Engineer: The target is a helix-hairpin-helix DNA-binding motif class 1 domain-containing protein from Bacteria division TA06, or possibly one domain of it: MVGVRQGRGAAGSIRPAETSNEVEEGECVDINEASEGQLEKLPGIGPVIASRIIAYRDEVGPFSSPDDLLRIRGIGPETLGRIRPHVRCGAREGIE

The starting design is an 86-residue minibinder: PSELMRRVMRYLREFEERFRERLRREPELAKKLDSEDLIFGMANEAVYRRAREEGISEEEVDRNVAAVPRLIDPVARELLRLVRAQ

Backbone model:
Amino acid sequence: MVGVRQGRGAAGSIRPAETSNEVEEGECVDINEASEGQLEKLPGIGPVIASRIIAYRDEVGPFSSPDDLLRIRGIGPETLGRIRPHVRCGAREGIE
Amino acid sequence: PSELMRRVMRYLREFEERFRERLRREPELAKKLDSEDLIFGMANEAVYRRAREEGISEEEVDRNVAAVPRLIDPVARELLRLVRAQ
């Protein structure tokens, strides 16, 4: 378990072609499992909005689709449109 | 309910009123507003804006991340019904 909340590096080495658990279609981020730092890489998403996303999924419940992000303060339709190609909602079941 | 929650309830009533007026003026918006998540987000934005106008920080509203959505949910559902009745 690594205790760093933000990656130590720039995003320049994200070419692990063989990370096969989730098929990455052009840098998809799983908004139900992503760290705050991973969320911050999404267009229009800074530290405050990333914190809101995490707080919402932890306290209210997991997102069912990317459209649920509209529920987050600071994410409107324009920002969602920029985010949608880069996100997905993984199931939170089965880990336990 | 806390003082903040009472204010949020008032902000949501104001939002509902403005939402209905907007639909009346521009019925075509119903096609763009046929999303509970979108209406929820609009209501949430209005809550933060009104809270700021009354001196309540975004951080304080953020601290109530579970309670505020519970107040917004029924509002968003009701307004979606109005949108779909157009």
């Amino acid at each position: 378990m690594v205790g760093v909340r933000q990656g130590r590096g720039a995003a320049g080495s994200i070419r692990p072609a063989e990370t096969s658990n989730e098929v990455e279609e052009g840098e998809c981020v799983d908004i139900n499992e992503a760290s705050e730092g991973q969320l911050e890489k999404l267009p229009g998403i800074g530290p405050v909005i990333a914190s809101r996303i995490i707080a919402y999924r932890d306290e209210v419940g997991p997102f069912s689709s990317p459209d649920d992000l509209l529920r987050i303060r600071g994410i409107g339709p324009e920002t969602l449109g920029r985010i949608r190609p880069h996100v997905r909602c993984g199931a939170r079941e089965g880990i336990e | 309910p806390s003082e903040l929650m009472r204010r949020v309830m008032r902000y949501l009533r104001e939002f509902e009123e403005r939402f209905r007026e907007r639909l009346r003026r521009e019925p075509e918006l119903a096609k763009k507003l046929d999303s509970e998540d979108l209406i929820f987000g609009m209501a949430n934005e209005a809550v933060y804006r009104r809270a700021r106008e009354e001196g309540i920080s975004e951080e304080e509203v953020d601290r109530n991340v579970a309670a505020v959505p519970r107040l917004i949910d029924p509002v968003a559902r009701e307004l979606l019904r109005l949108v779909r009745a157009q």

Where do they meet?

Analyst: Binder helix 3 lies against the target's Asp67, Asp68, Leu70, Arg71, Pro77 and loop residue Arg73. Helix 4 reaches the target's Arg52, Ala55, Glu59 and Val60, as well as Arg71 and Arg73. All structures and changes in binding here are computed, not measured.

Engineer: The first step makes three swaps in the binder: Asp37→Glu, Phe40→Gln and Gly41→Thr. Would that improve our hit?

Analyst: No, it is predicted to be a large setback. In the baseline, our best design so far, Asp37 forms a salt bridge with the target's Arg71, Phe40 packs against that arginine, and Gly41 grazes it and Leu70. The variant has no reliable placement. Crowding or loss of the ring could be responsible, but the swaps can't be separated.

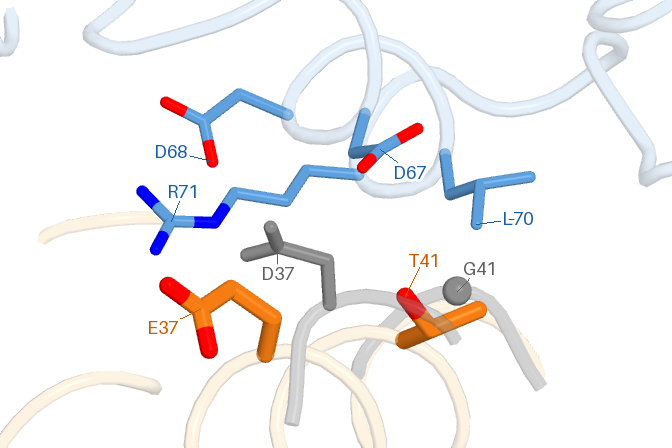
Asp37→Glu and Gly41→Thr near the target's Asp67, Asp68, Leu70 and Arg71, with old side chains gray, new ones orange and target residues blue. Dashes in these pictures mark polar contacts in a single prediction; a bond that most other predictions lack is treated as absent in the text.

Engineer: Is binding gained or reduced with Asp37→Asn, Gly41→Ser and Val65→Glu?

Analyst: Reduced, by prediction, and the docking becomes uncertain. Asn37 gives up the charge that pairs with the target's Arg71, and Ser41 adds a side chain close to the target. Val65 rests on the target's Ala55 and Glu59, so glutamate there might be repelled. Any of these could contribute.

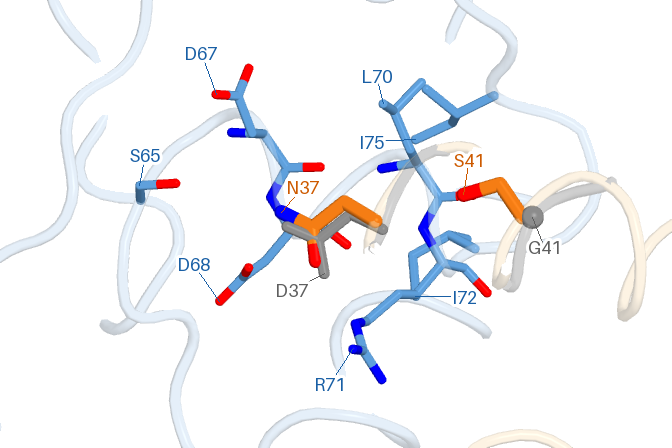
Asp37→Asn and Gly41→Ser, laid onto the baseline's pose near the target's Asp67, Asp68, Leu70 and Arg71.

Engineer: Claim: the variant with Asp37→His, Tyr48→Gln and Asp73→Glu beats the baseline. Agree?

Analyst: Disagree; it is modelled to bind far worse, with no dependable pose. The binder's Asp37 and Asp73 both pair with the target's Arg71, while Tyr48 lies against the target's Arg73. Disturbing the partners of both arginines together may be too much.

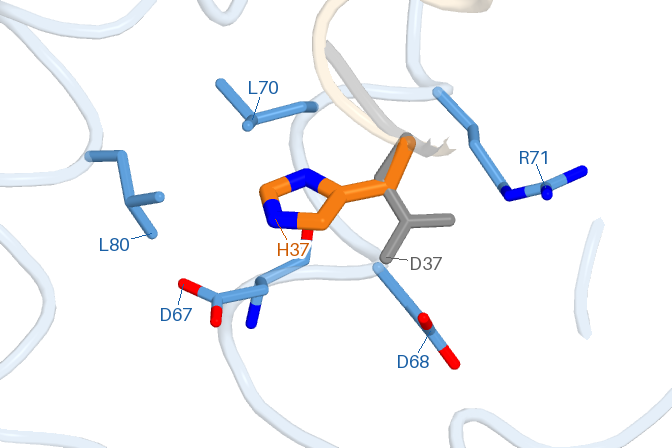
Asp37→His, laid onto the baseline's pose beside the target's Asp67, Asp68, Leu70 and Arg71.

Engineer: Is Pro69→Phe likely to gain or lose affinity?

Analyst: Likely to gain, and by a large predicted margin. Pro69, in helix 4, touches the target's Val60. Phenylalanine keeps that contact and reaches the target's Tyr56, though the binder's Val65 loses touch with Ala55. The ring probably covers more nonpolar surface, and removing proline may also steady the helix. This becomes the baseline.

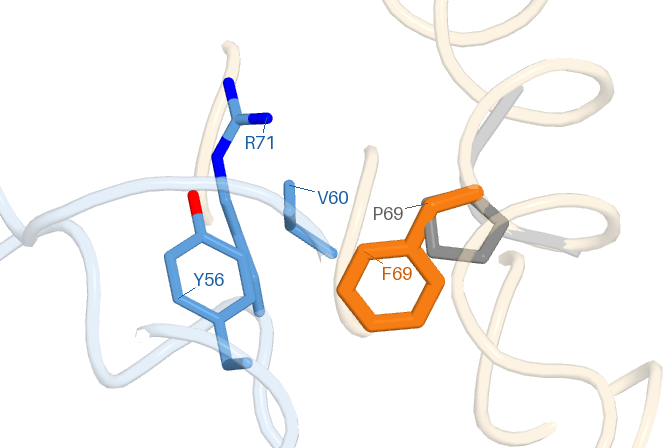
Pro69→Phe with the target's Tyr56, Val60 and Arg71.

Engineer: Tell me whether Asp37→Tyr affects binding.

Analyst: It seems to: predicted binding weakens sharply. Asp37 sits against the target's Asp67, Leu70 and Arg71, close to Asp68. With tyrosine, the binder finds no convincing position. Since this swap comes alone, I infer that the spot suits a compact polar side chain better than a ring.

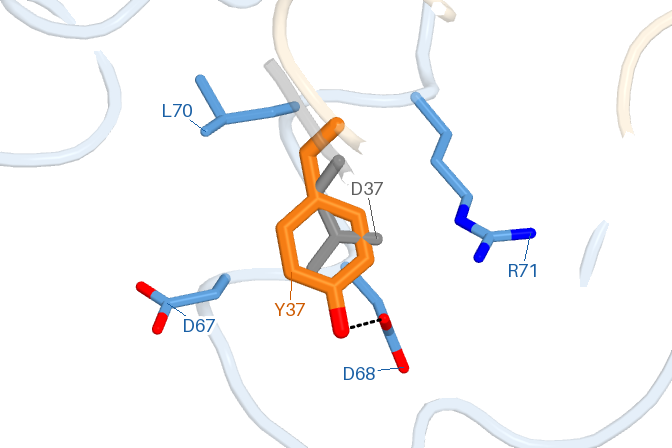
Asp37→Tyr among the target's Asp67, Asp68, Leu70 and Arg71.

Engineer: If we make Glu45→Asp, Tyr48→Gln and Glu58→Tyr, do we lose affinity?

Analyst: Yes, computed affinity falls steeply. All three original residues engage the target's Arg73, and Glu58 also pairs with its Arg52. The variant docks differently. Asp45 hydrogen-bonds to the target's Thr79 and the backbone of Glu78, near Glu78's negative charge. Gln48 has no lasting contact, and Tyr58 only skims target residues 44 to 46. The group around Arg73 may help fix the binder's orientation.

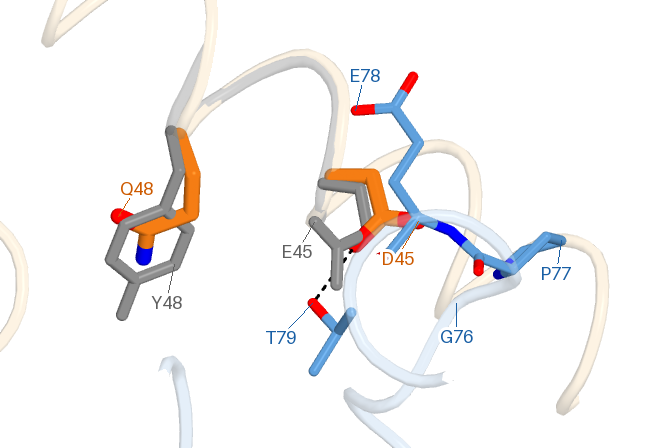
Glu45→Asp and Tyr48→Gln near the target's Gly76, Pro77, Glu78 and Thr79, with the old binder laid onto the variant's pose.

Engineer: Would Leu38→Ile, Asn44→Trp and Ala66→Arg give us a better hit?

Analyst: No, the prediction is a major setback. In the baseline, Leu38 rests on the target's Pro77, Asn44 hydrogen-bonds to the backbone of Arg71, and Ala66 touches Glu59. Tryptophan might not fit so near the target's backbone, but without a trustworthy pose I can't single it out.

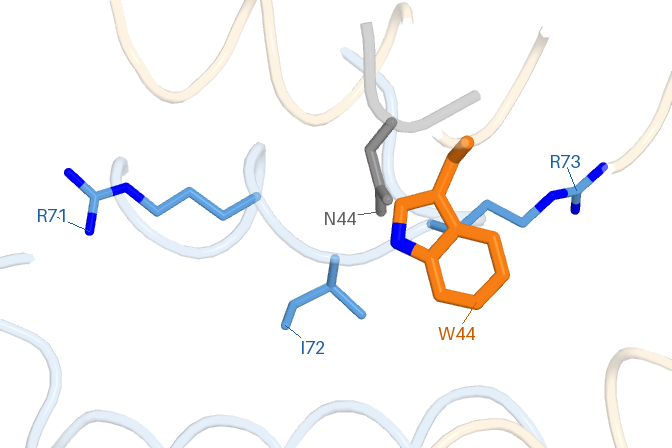
Asn44→Trp beside the target's Arg71, Ile72 and Arg73.

Engineer: Is binding gained or reduced with Arg22→Glu, Asp37→Asn and Arg52→Glu, all in the binder?

Analyst: Gained, substantially so in the prediction. Asp37 has a salt bridge to the target's Arg71 but sits near the like-charged Asp68. Neutral Asn37 hydrogen-bonds to both, and to the backbone of Asp67, while still touching Leu70. The binder's Glu45 stops packing on the target's Arg73 but keeps its salt bridge.

Binder positions 22 and 52 make no steady target contact before or after, though a more negative binder may suit this arginine-rich site. Relief of repulsion at 37 is plausible, but it isn't isolated, and Asn37 also appears in the weaker second step, with different companions. All three swaps join the baseline.

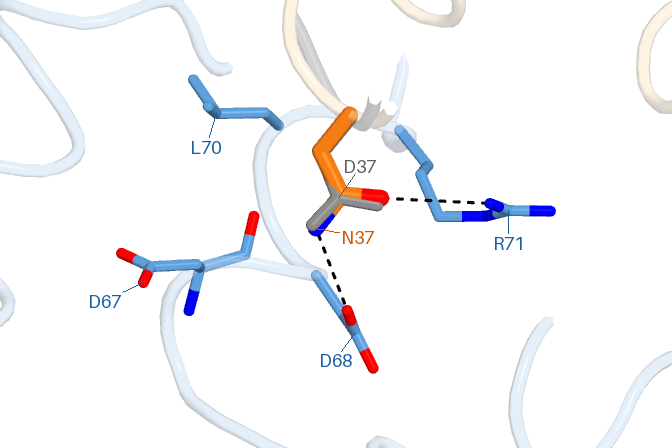
Asp37→Asn with the target's Asp67, Asp68, Leu70 and Arg71.

Engineer: Claim: adding Phe40→Glu, Tyr48→Glu and Asp62→Glu makes a better binder. Agree?

Analyst: Disagree; it is expected to bind much worse, and its placement is unresolved. Phe40 and Tyr48 lie against the target's Arg71 and Arg73, and Asp62 pairs with its Arg52. Aromatic rings can cover an arginine's chain and flat charged end, and extra negative charge may be no substitute.

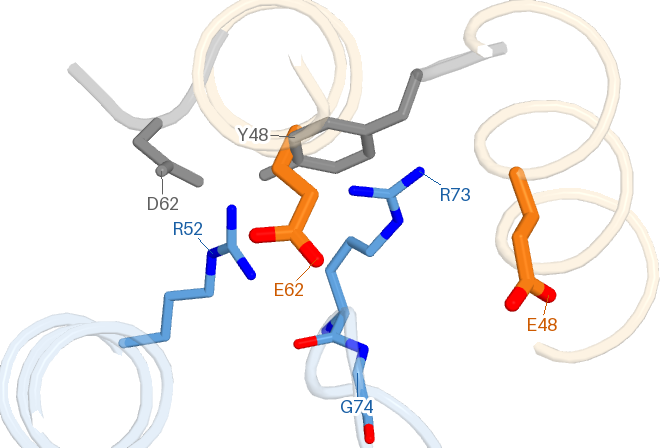
Tyr48→Glu and Asp62→Glu, laid onto the baseline's pose near the target's Arg52, Arg73 and Gly74.

Engineer: Assess Tyr48→Ile by itself. Likely gain or loss?

Analyst: Likely a loss, and a large one as modelled. Isoleucine still packs against the target's Arg73, so the contacts alone don't explain it. My inference is that tyrosine's broad ring, perhaps with its hydroxyl, suits the arginine in a way a branched aliphatic group cannot.

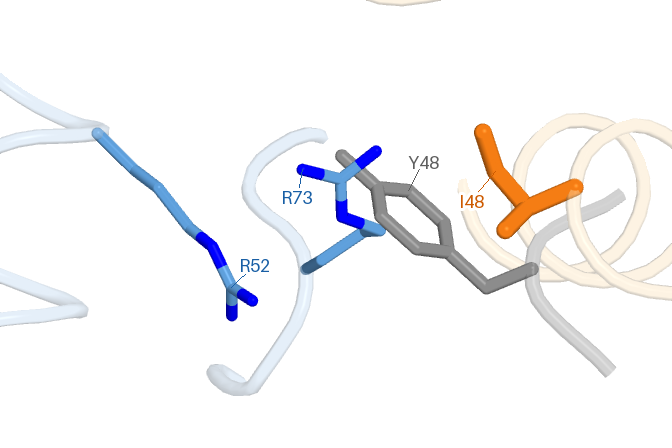
Tyr48→Ile near the target's Arg52 and Arg73.

Engineer: Do Leu38→Val, Glu45→Met and Tyr48→His affect binding?

Analyst: They seem to: computed binding weakens greatly. The shorter Val38 only brushes the target's Pro77 and Leu70. Met45 loses the salt bridge to the target's Arg73 and finds no steady partner, though His48 stays against that arginine. The binder's Asn44 also loses its hydrogen bond to the Arg71 backbone, and Asp62 its salt bridge to the target's Arg52, suggesting a broader loosening.

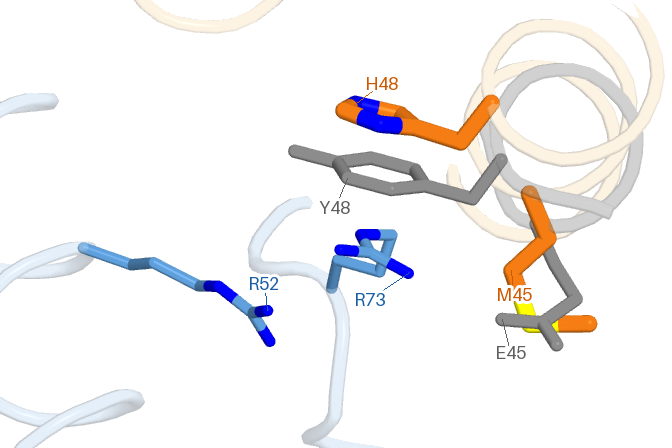
Tyr48→His and Glu45→Met near the target's Arg52 and Arg73.

Engineer: If we make Ala66→Leu, do we lose affinity?

Analyst: Yes, predicted affinity drops a long way. Ala66, in helix 4, now only grazes the target's Glu59 and Val60, whereas leucine packs against Val60. That looks helpful, so the contacts leave the loss unexplained.

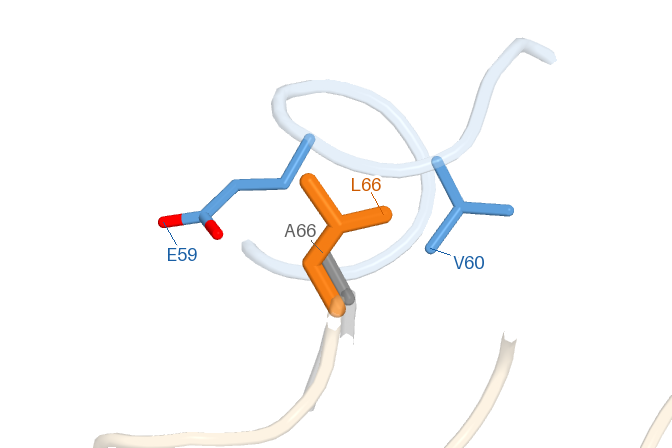
Ala66→Leu beside the target's Glu59 and Val60.

Engineer: Would Phe40→Tyr, Asn44→Met and Ala66→His improve the hit?

Analyst: No, it is modelled as a lateral change. Tyr40 keeps a ring on the target's Arg71. Met44 trades the backbone hydrogen bond for packing on the target's Arg73, and His66 rests on Glu59. The binder's Phe69 adds contact with the target's Ala55 and Glu59, and its Arg70 pairs with Glu59, but its Asp73 loses the salt bridge to Arg71. Gains and losses may cancel, and histidine shows that position 66 can hold something larger than alanine in this company. The baseline stays.

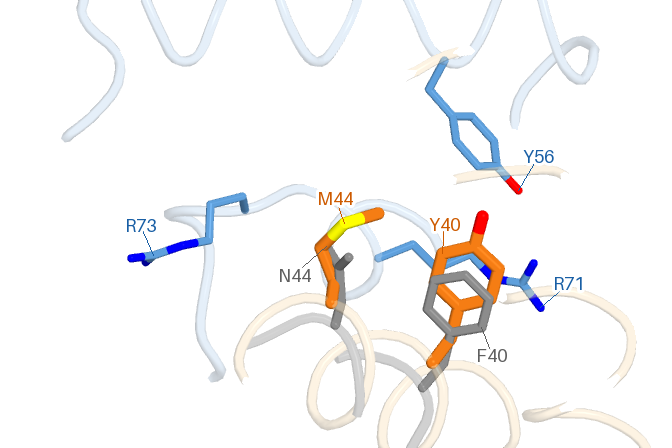
Asn44→Met and Phe40→Tyr with the target's Tyr56, Arg71 and Arg73.

Engineer: Is binding gained or reduced with Asn37→Phe, Glu45→Trp and Phe69→Gln?

Analyst: Heavily reduced, in the prediction, with no credible docking. The swaps remove Asn37's hydrogen-bonding amide, Glu45's charge opposite the target's Arg73, and the Phe69 ring, which in this baseline lies on the target's Tyr56, Val60 and Arg71. Each is a plausible cost.

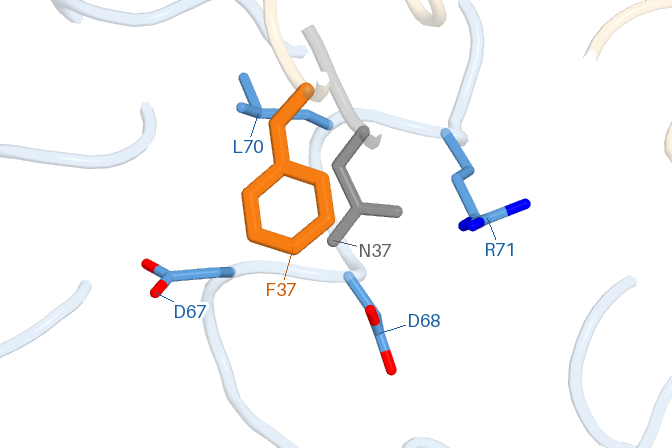
Asn37→Phe among the target's Asp67, Asp68, Leu70 and Arg71.

Engineer: Claim: Leu38→Val, Asn44→Thr and Asp73→Trp together beat the baseline. Agree?

Analyst: Disagree; computed binding is far weaker. Thr44 preserves the hydrogen bond to the target's Arg71 backbone and adds packing on its Arg73. But Val38 leaves the target's Pro77 and merely skims Leu70, while the binder's Trp73 hardly reaches Arg71, where aspartate makes a salt bridge. Those losses are the likelier causes.

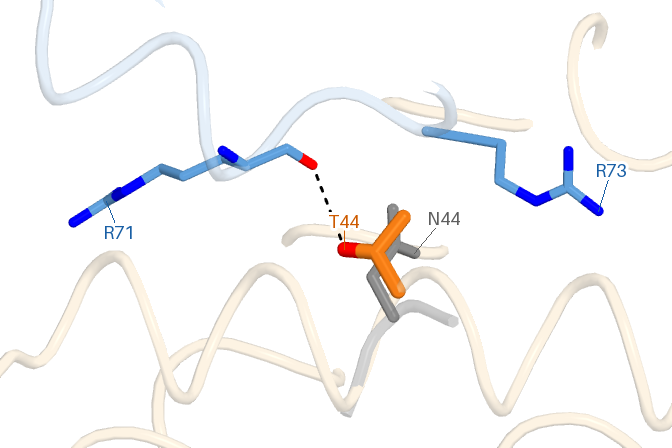
Asn44→Thr with the target's Arg71 and Arg73.

Engineer: Are Phe40→Glu, Asn44→Phe and Asp62→Ser likely to gain or lose affinity?

Analyst: Likely to lose a great deal, with no well-defined pose predicted. They remove the ring on the target's Arg71, the amide that bonds to its backbone, and an acid paired with the target's Arg52. The blame can't be apportioned.

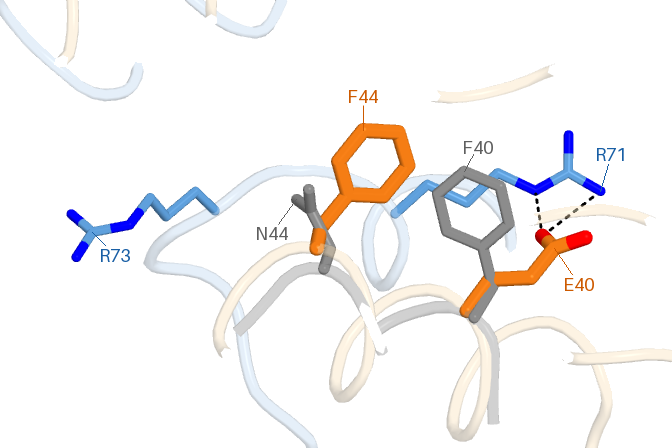
Asn44→Phe and Phe40→Glu near the target's Arg71 and Arg73.

Engineer: Which design comes out best overall?

Analyst: The one carrying Pro69→Phe, Arg22→Glu, Asp37→Asn and Arg52→Glu. It has a confidently modelled interface and is predicted to bind far better than the start.

Its sequence is: PSELMRRVMRYLREFEERFREELRREPELAKKLDSENLIFGMANEAVYRRAEEEGISEEEVDRNVAAVFRLIDPVARELLRLVRAQ

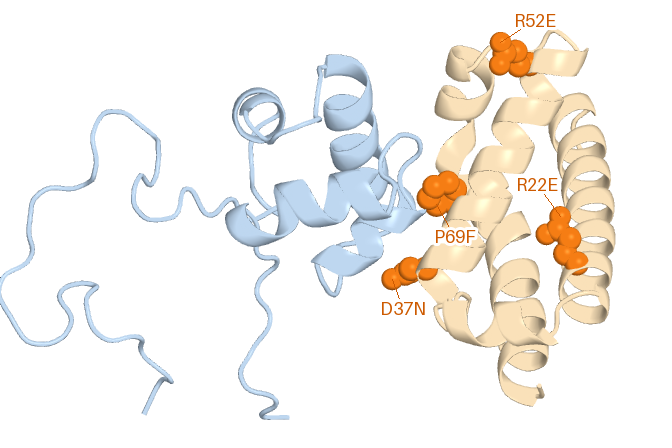
The whole final complex, with the target pale blue, the binder pale orange and side chains that differ from the start as orange spheres.

Engineer: So what does this target want from a binder?

Analyst: The predictions favor surrounding its arginines with both rings and acids. The binder's Phe40 and Asp73 serve the target's Arg71; Tyr48, Glu45 and Glu58 serve the target's Arg73; and Glu58 and Asp62 serve the target's Arg52. They also favor phenylalanine at binder position 69, over the target's Tyr56 and Val60, and leucine at 38, against Pro77. Position 37 does best with a compact hydrogen-bonding residue, asparagine, in a design that also has glutamates at 22 and 52. Asn44 bonds to the Arg71 backbone, although methionine there and tyrosine at 40 are tolerated in one combination.

The clearest things to avoid, each shown by a lone swap, are tyrosine at 37, isoleucine at 48 and leucine at 66. Combined swaps also argue, less firmly, against replacing the rings at 40 and 48 with glutamate or glutamine, shortening Leu38, putting large aromatics at 44, or removing the acids that face the arginines.